Mutating a nanobody against a macrophage migration inhibitory factor homolog

The target was a macrophage migration inhibitory factor homolog from Pentapetalae: MPCLNISTNVNLDAVDISSLHSDATAAVAALLRRPEAHVMVVLKGSVSITFGGSADPAAHAELMSVGGFSPDVNQRLSAAIAAILEAKLSVPKHRFILKFYDVKGSDCGWNGSTC

The starting nanobody, numbered sequentially along its chain, was: QVQLVETGGGLVQAGGSLRLSCAASGRSISEYNIAWFRQAPGTEREFVALIDRDGDTDYADSVKGRFVISRDNDKNMAYLQMNSLKSEDTAIYYCGAFYAKFDSDSLSDGDVLYWGQGTQVTVSS

Here is the predicted structure of the unmutated complex.
């Protein structure tokens, strides 16, 4: 059950949020080889962020998954998500940080139980 | 969601040409990089060609100089012109939409967000 949590200082009122959710879901599902139905994407706009002392467009994301990570997969996830955020939010790739969280199934709760 | 539909496949003699089309609907193809993959029976899908959002192209070594990928954002289409066809080109051809382009290398099937259903190309000798 992958979960991608994105925070950005960009105001989302004029953004096509539906397309961002769809593309991010598809990217995570394809690269982790999971059904899209098992992917959660959380998107928070207008969050206070500085990076290098600047409030220019930026984003921070966390991707949690029960397995599926490797150096190659993680590099591809970083590139795909950065490209989506650049295209949809005008966040430059160098102002985006993505953290990966590989968790045990026993540390992931879903459907009233653990994964 | 973008839907992709390939057309233009068929039977052709070796040395001949075909032009494949990839029609997008639901969203503009201009949002995506486009790639063609192919799969022969008993093999994995292999990269053929890509064209990024800016129009830059890349090709598998096996098709360089024979295939030309293009896009027409106004018609919501991408194309693969296949010339000097060989029996080894026989496969199901798929178009795919993706965002990221990797520096060194072949695009993997895991990088593609949305796939078409495929069109059969058969090259007879």
């Amino acid at each position: 059950m992958p979960c991608l949590n994105i925070s950005t200082n960009v105001n989302l009122d004029a953004v096509d949020i539906s397309s961002l959710h769809s593309d991010a879901t598809a990217a995570v599902a394809a690269l982790l080889r999971r059904p899209e139905a098992h992917v959660m994407v959380v998107l928070k706009g207008s969050v206070s962020i500085t990076f290098g002392g600047s409030a220019d467009p930026a984003a921070h994301a966390e991707l949690m998954s029960v397995g599926g990570f490797s150096p190659d997969v993680n590099q591809r996830l970083s590139a795909a998500i950065a490209a989506i955020l650049e295209a949809k939010l005008s966040v430059p790739k160098h102002r985006f940080i993505l953290k990966f969280y590989d968790v045990k199934g026993s540390d992931c709760g879903w459907n009233g139980s653990t994964c | 969601q973008v839907q992709l539909v390939e057309t233009g496949g068929g039977l052709v003699q070796a040395g001949g040409s075909l032009r494949l089309s990839c029609a997008a609907s639901g969203r503009s193809i201009s949002e995506y990089n486009i790639a063609w993959f192919r799969q022969a029976p008993g093999t994995e899908r292999e990269f053929v060609a890509l064209i990024d959002r800016d129009g830059d192209t890349d090709y598998a070594d096996s098709v360089k100089g024979r295939f030309v990928i293009s896009r027409d954002n106004d018609k919501n289409m991408a194309y693969l012109q296949m010339n000097s066809l060989k029996s080894e080109d026989t496969a199901i051809y798929y178009c795919g939409a993706f965002y990221a382009k990797f520096d060194s290398d072949s695009l993997s099937d895991g990088d593609v967000l949305y796939w078409g259903q495929g069109t059969q190309v058969t090259v007879s000798s």

All structures and binding effects here were computed, not measured, and may be mistaken.

The first candidate made two mutations in the nanobody's CDR3 loop, Y99V and L113I. In the starting design, which served as the initial reference, Tyr99 hydrogen-bonded to the target's Asp23 and lay against Asp23, Ala83, Ile84 and Ala87, while Leu113 rested on the target's Asp23, Ala26 and Ala27. The candidate was predicted to bind better and became the reference. Val99 gave up the hydrogen bond and settled against the target's Ala80, Ala83 and Ile84, and Ile113 kept the leucine's partners. Compact branched side chains may suit these alanine-rich helices, though neither mutation could be credited alone.

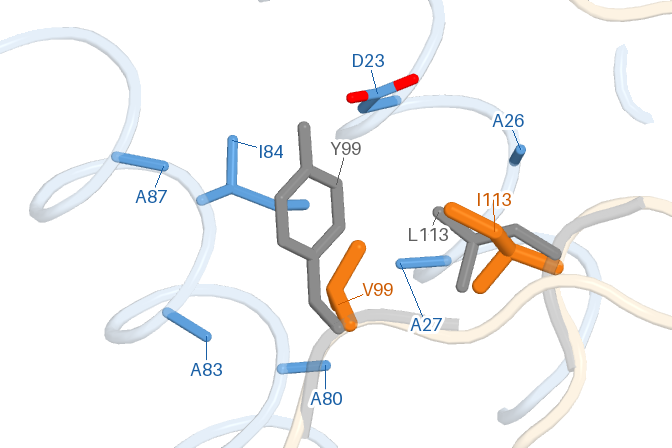
Y99V and L113I, with old side chains in gray, new ones in orange, and target residues including Asp23, Ala26, Ala80 and Ile84 in blue. In every panel, a dashed line is a polar contact in that particular model; the discussion ignores those that don't recur across predictions.

Next came G110I with Y114P. Gly110 had grazed the target's Ala30 and Leu31. Tyr114 had hydrogen-bonded to the target's Asp23 and the backbone of Ser22 and Asp23, while leaning on Asp23 and Ala26. Predicted binding was far weaker, and the pair was dropped. The nanobody could not be placed reliably on the target. Proline lacks tyrosine's hydroxyl and constrains the backbone, which may have mattered, as may the added bulk at position 110.

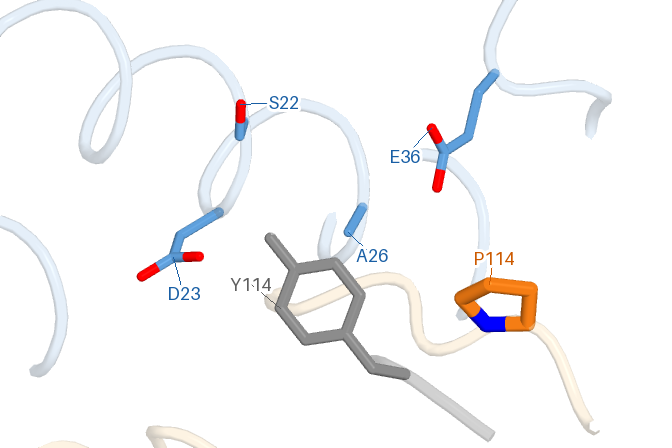
Y114P laid onto the reference pose, beside the target's Ser22, Asp23, Ala26 and Glu36.

D111S changed only Asp111, which sat against the target's Arg76 and formed a salt bridge with it. This mutation was computed to be strongly unfavorable. Ser111 merely brushed the target's Leu31 and Arg76. Elsewhere in the nanobody, Val99 came away from the target's Ala80, and Ser106 and Tyr114 lost backbone hydrogen bonds. The aspartate probably both paired with the arginine and held the surrounding loop in place.

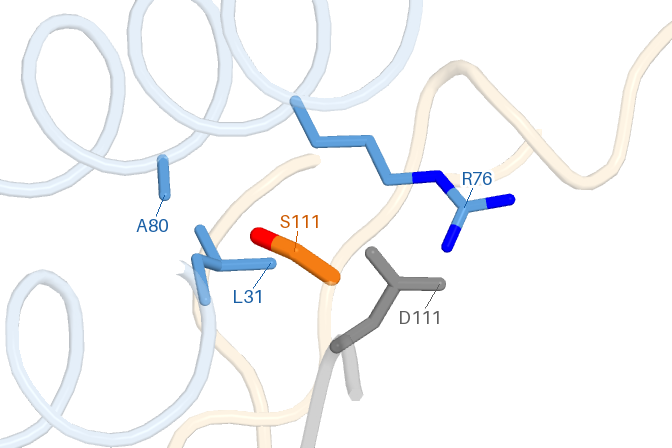
D111S with the target's Leu31, Arg76 and Ala80.

In CDR1, E31Y replaced a glutamate that formed a salt bridge with the target's Lys88 but also lay near its negatively charged Asp23. Predicted affinity was much lower, and no dependable bound structure emerged. A neutral tyrosine cannot form the salt bridge, whose loss may have outweighed any relief from repulsion.

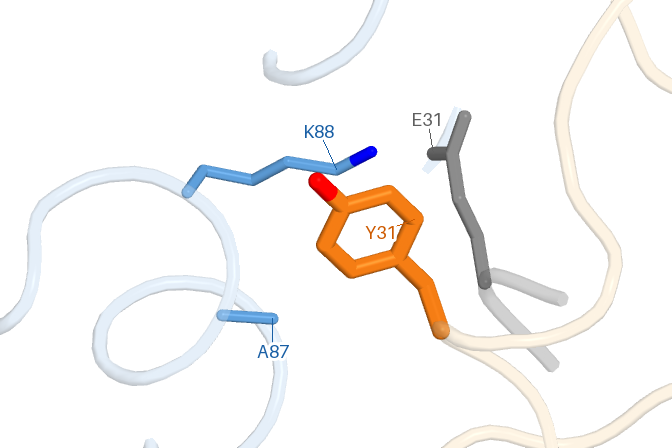
E31Y near the target's Ala87 and Lys88.

Another candidate combined D109E and V112Q. Asp109 had formed a salt bridge with the target's Arg33, and Val112 had only skimmed the target's Ala30. Together the mutations were predicted to be very damaging. The binding geometry was too uncertain for contacts to explain why, but preserving the negative charge at position 109 did not make the pair harmless.

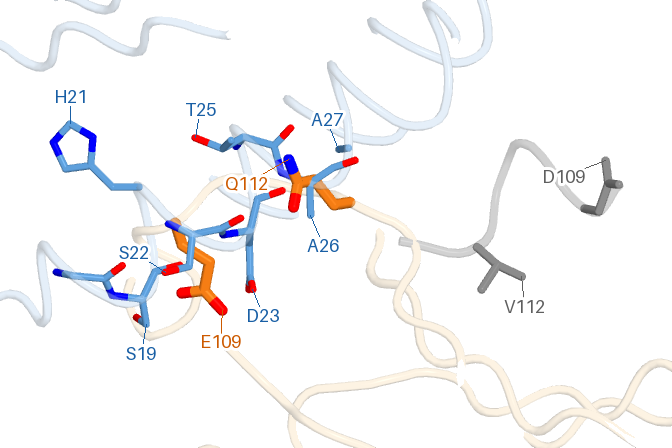
D109E and V112Q laid onto the reference pose, with target residues including Ser19, Ser22, Asp23 and Ala26.

R27Y and Y114E both altered partners of the target's Asp23. Arg27 had formed a salt bridge with it, while touching the target's Ser19 and lying near the like charge of Lys88, and Tyr114 had supplied hydrogen bonds and packing. The candidate was predicted to bind far worse, with no trustworthy placement. Removing a positive charge and adding a negative one beside an aspartate was a plausible cause.

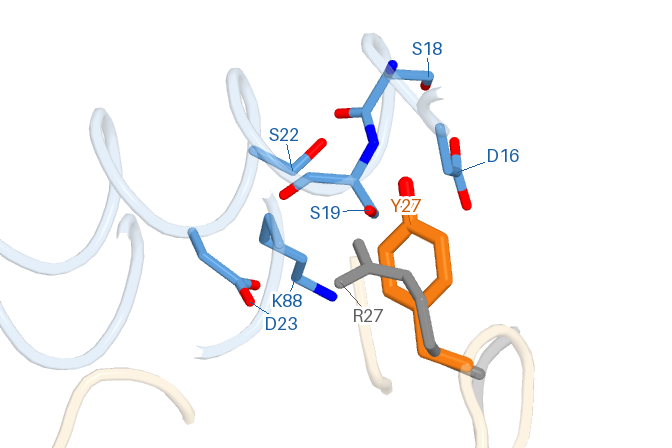
R27Y laid onto the reference pose, with target residues including Ser19, Asp23 and Lys88.

A100G was paired with S106N. Ala100 had rested on the target's Ala79, and Ser106 had made a backbone hydrogen bond to the target's Arg76. The combination was computed to be highly unfavorable. Asn106 kept that bond, whereas Gly100 made only glancing contact with the target's Ala83. Losing the alanine's methyl group and loosening the loop may have been responsible, although the asparagine could have contributed.

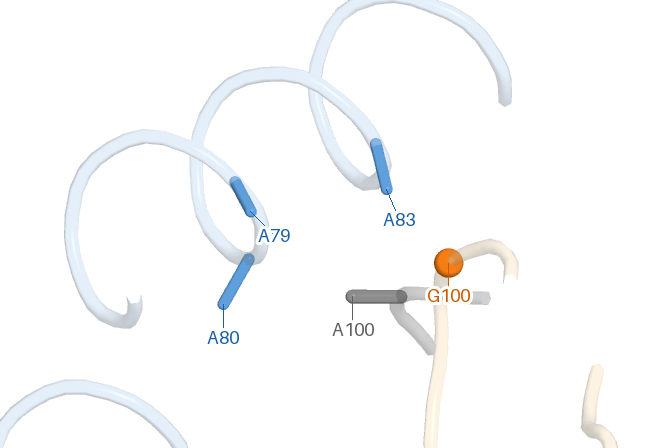
A100G beside the target's Ala79, Ala80 and Ala83.

The following candidate carried R27T and V99E. Arg27 had paired with the target's Asp23 and touched Ser19, while Val99 had covered the target's Ala80, Ala83 and Ile84. Predicted binding was much weaker than for the reference. No reliable arrangement was found, but chemistry suggested two costs: the loss of a salt bridge, and a carboxylate pressed onto a nonpolar patch where nothing would compensate it for shedding water.

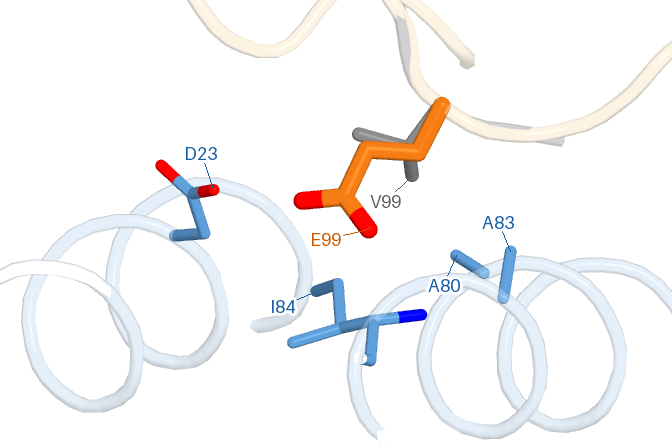
V99E laid onto the reference pose, among the target's Asp23, Ala80, Ala83 and Ile84.

E31T came with I113L, a return to the starting leucine. Glu31 had bridged to the target's Lys88, and Ile113 had lain on the target's Asp23, Ala26 and Ala27. This candidate's predicted affinity was far lower. Leu113 kept the same partners and Tyr114 gained a hydrogen bond to the target's Ser22, but Thr31 hardly reached the lysine. As with E31Y, the missing salt bridge was a likely cause, though it was not isolated here.

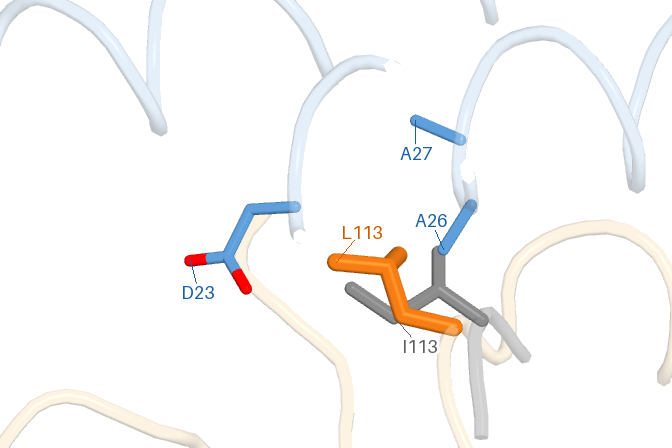
I113L against the target's Asp23, Ala26 and Ala27.

R53M changed a CDR2 arginine that only just reached the target's Ala87. It was predicted to be tolerated, leaving binding about the same, and was not carried forward. Met53 had no lasting contact with the target. Although Tyr114 also stopped packing against the target's Asp23, position 53 seemed too peripheral to matter much.

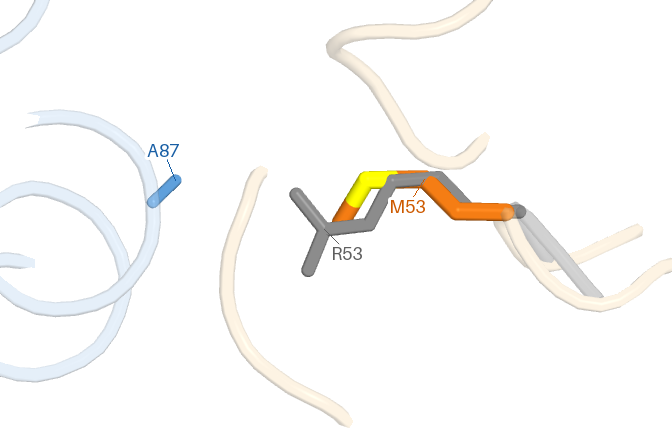
R53M near the target's Ala87.

I113L was then combined with Y114L. Both original residues had packed against the target's Asp23 and Ala26, with Tyr114 adding hydrogen bonds to the target's Ser22 and Asp23. The pair was predicted to be severely damaging, and the bound position was uncertain. Leucine's side chain cannot form hydrogen bonds, so hydrophobic bulk alone may be insufficient at position 114.

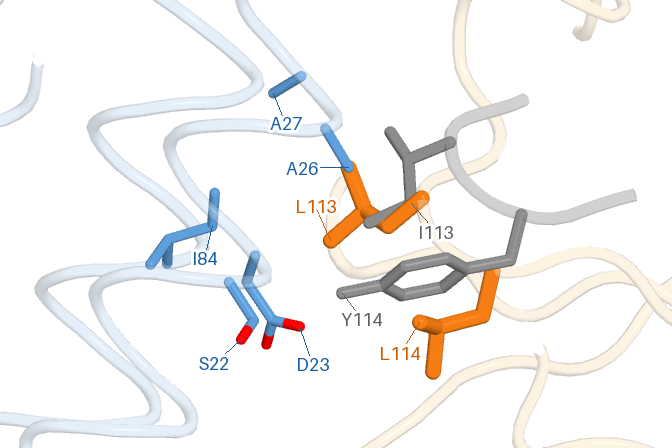
I113L and Y114L with the target's Ser22, Asp23, Ala26, Ala27 and Ile84.

A100F and F102W enlarged two CDR3 side chains. Ala100 had sat on the target's Ala79, and Phe102 had lightly touched the target's Arg76. The result was predicted to bind much worse. Phe100 still met Ala79, and Trp102 lay against the target's Gln75 and Arg76, so the contacts did not account for the decline.

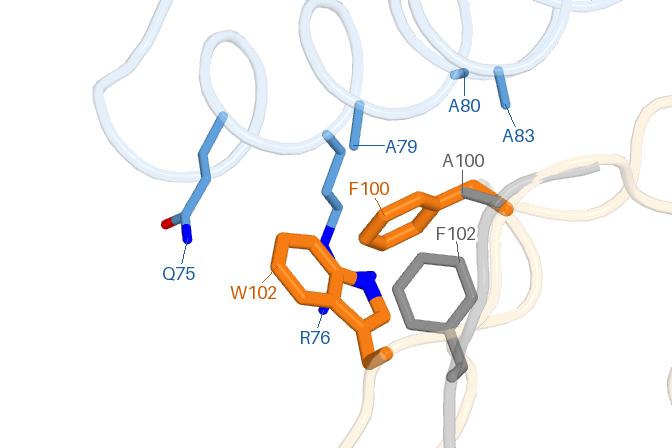
A100F and F102W with target residues including Gln75, Arg76 and Ala79.

Y32F and S108R changed CDR1 and CDR3 together. Tyr32 had packed against the target's Asp23 and hydrogen-bonded to it, while Ser108 had scarcely met the target's Arg76. Predicted binding was stronger, and both mutations joined the reference. Phe32 retained only faint contact with the aspartate. Arg108 formed a salt bridge with the target's Asp72 and lay along Arg76 despite their shared charge, and the nanobody's Gln1 and Tyr114 gained contacts with the target's Ser22. These additions may have outweighed the lost hydrogen bond, but each mutation's share was unknown.

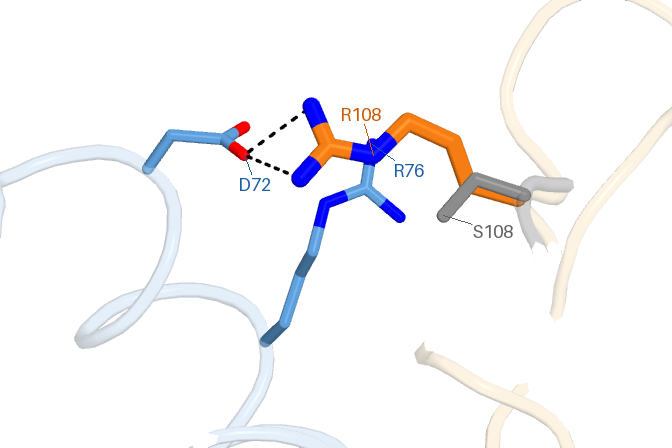
S108R with the target's Asp72 and Arg76.

On this reference, F102Q and D111E altered two neighbors of the target's Arg76, which Phe102 had brushed and Asp111 had held in a salt bridge. The pair was computed to be very unfavorable. Glu111 preserved the bridge and the packing, but Gln102 made no stable contact, and the nanobody's Gln1 no longer rested on the target's Ser22. The longer acid may have shifted the loop, or the loop may have depended on a ring at position 102.

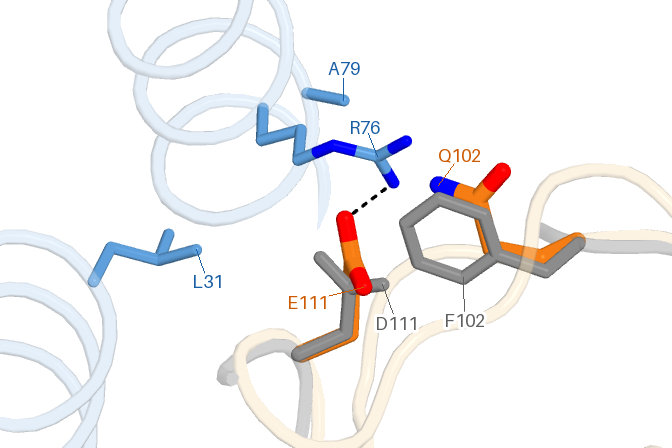
D111E and F102Q near the target's Leu31, Arg76 and Ala79.

F102Y added a hydroxyl to Phe102, at the edge of the target's Arg76. Predicted affinity was higher, making this candidate the reference. Tyr102 touched the target's Arg76 and Ala79 only lightly. The gain belonged to this mutation alone, yet such slight contacts offered little explanation for it.

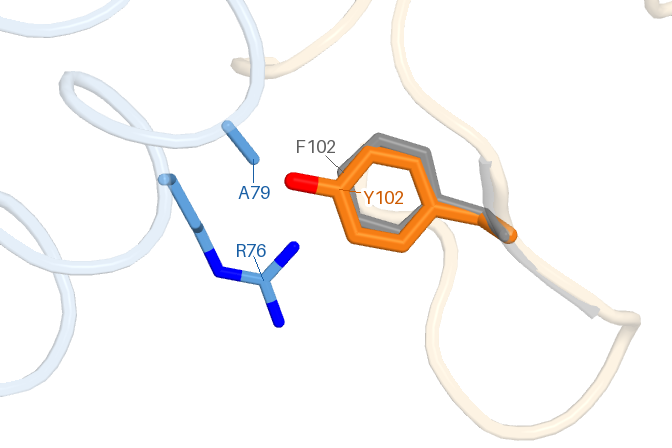
F102Y beside the target's Arg76 and Ala79.

V99F and D111N followed. Val99 had fitted against the target's Ala80, Ala83 and Ile84, and Asp111 had paired with the target's Arg76. The candidate was predicted to bind far worse. Phe99 met the target's Asp23 and Ile84 but no longer packed against the alanines, and Asn111 only grazed the arginine. The nanobody's Arg27, Ser106 and Ile113 also lost contacts. Removing the charge probably hurt, as with D111S, and the larger ring may have added to the disturbance.

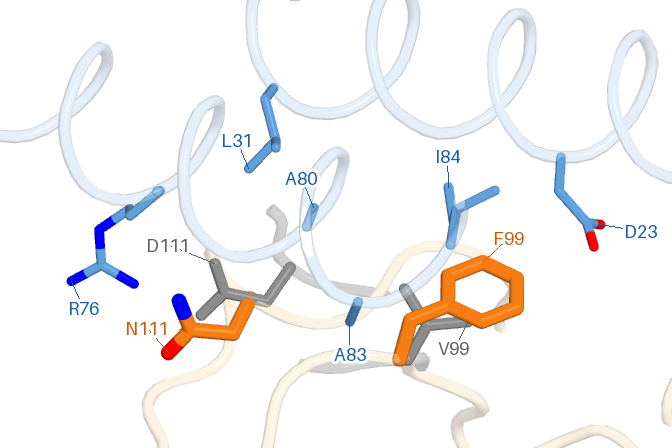
V99F and D111N with target residues including Asp23, Arg76, Ala80 and Ile84.

F32L was tried with I113Y. Phe32 had been in marginal contact with the target's Asp23, while Ile113 had covered the target's Asp23, Ala26 and Ala27. Much weaker binding was predicted. Leu32 had no consistent contact, and Tyr113 kept only the alanines. Arg27 and Val99 also lifted off the target's Ser19 and Ala80, respectively, suggesting that the large tyrosine may have wedged the surfaces apart.

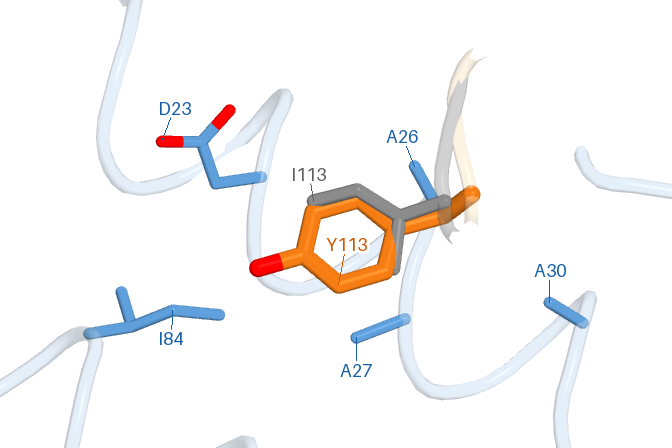
I113Y among the target's Asp23, Ala26, Ala27, Ala30 and Ile84.

D111T and Y114R replaced the aspartate that paired with the target's Arg76 and the tyrosine that hydrogen-bonded to its Ser22 and Asp23. These mutations were predicted to be highly damaging, and the complex could not be modelled with confidence. An arginine might in principle pair with Asp23, but any such benefit apparently could not offset losing both original side chains.

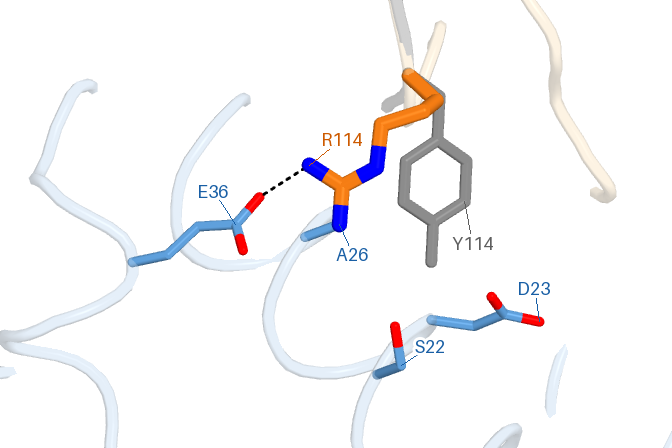
Y114R near the target's Ser22, Asp23, Ala26 and Glu36.

R108L was combined with G110A. In the current reference, Arg108 lay against the target's like-charged Arg76 and no longer bridged to Asp72, while Gly110 skimmed the target's Ala30 and Leu31. Predicted affinity was essentially unchanged, so the reference stood. Leu108 still packed against the arginine, Ala110 additionally grazed the target's Arg33, and the nanobody's Gln1 gained a hydrogen bond to the target's Ser18. Packing may therefore have mattered more than charge at position 108.

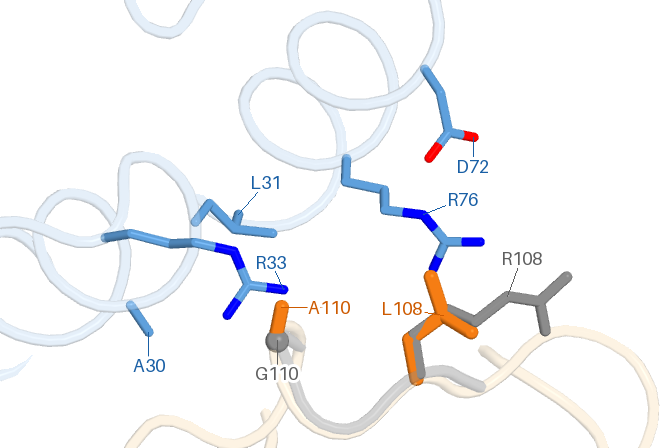
R108L and G110A with the target's Ala30, Leu31, Arg33, Asp72 and Arg76.

The best design carried Y32F, Y99V, F102Y, S108R and L113I. It was predicted to bind far better than the starting nanobody, with a confidently modelled interface. Its sequence was: QVQLVETGGGLVQAGGSLRLSCAASGRSISEFNIAWFRQAPGTEREFVALIDRDGDTDYADSVKGRFVISRDNDKNMAYLQMNSLKSEDTAIYYCGAFVAKYDSDSLRDGDVIYWGQGTQVTVSS

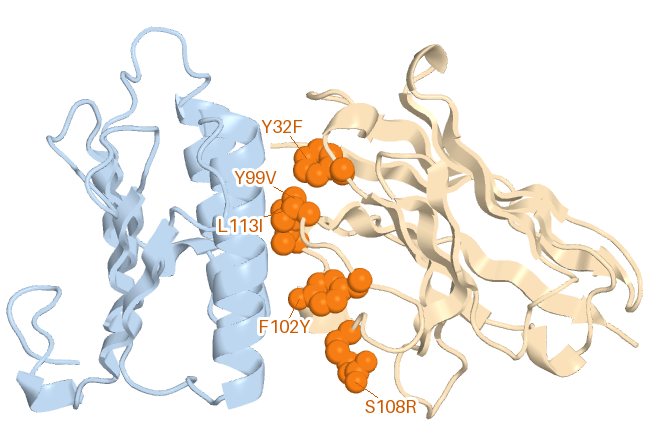
The final complex, with the target in pale blue, the nanobody in pale orange and the side chains that differ from the start as orange spheres.

Overall, the predictions favored a binder that laid compact nonpolar side chains on the target's alanine-rich helices and matched the charges around them. The nanobody's Val99 covered the target's Ala80, Ala83 and Ile84, its Ala100 met Ala79, and its Ile113 lay over Asp23, Ala26 and Ala27. Among the charged binder residues, the evidence was clearest for Asp111, facing the target's Arg76, and Glu31, facing its Lys88, because a single mutation at either was predicted to be very damaging. The binder's Arg27 and Tyr114 supplied a positive charge and a hydrogen-bonding ring for the target's Asp23, though they were only ever changed in double mutants. Near the target's Arg76, the predictions favored tyrosine at binder position 102 and a side chain long enough to pack at 108.

The predictions argued against neutralizing binder positions 31 or 111. With less certainty, since the mutations came in pairs, they also argued against replacing Arg27 or Tyr114, placing a charge at 99, shrinking 100 to glycine, or putting large rings at 99, 100 or 113. They favored keeping that nonpolar center compact and its surrounding salt bridges intact.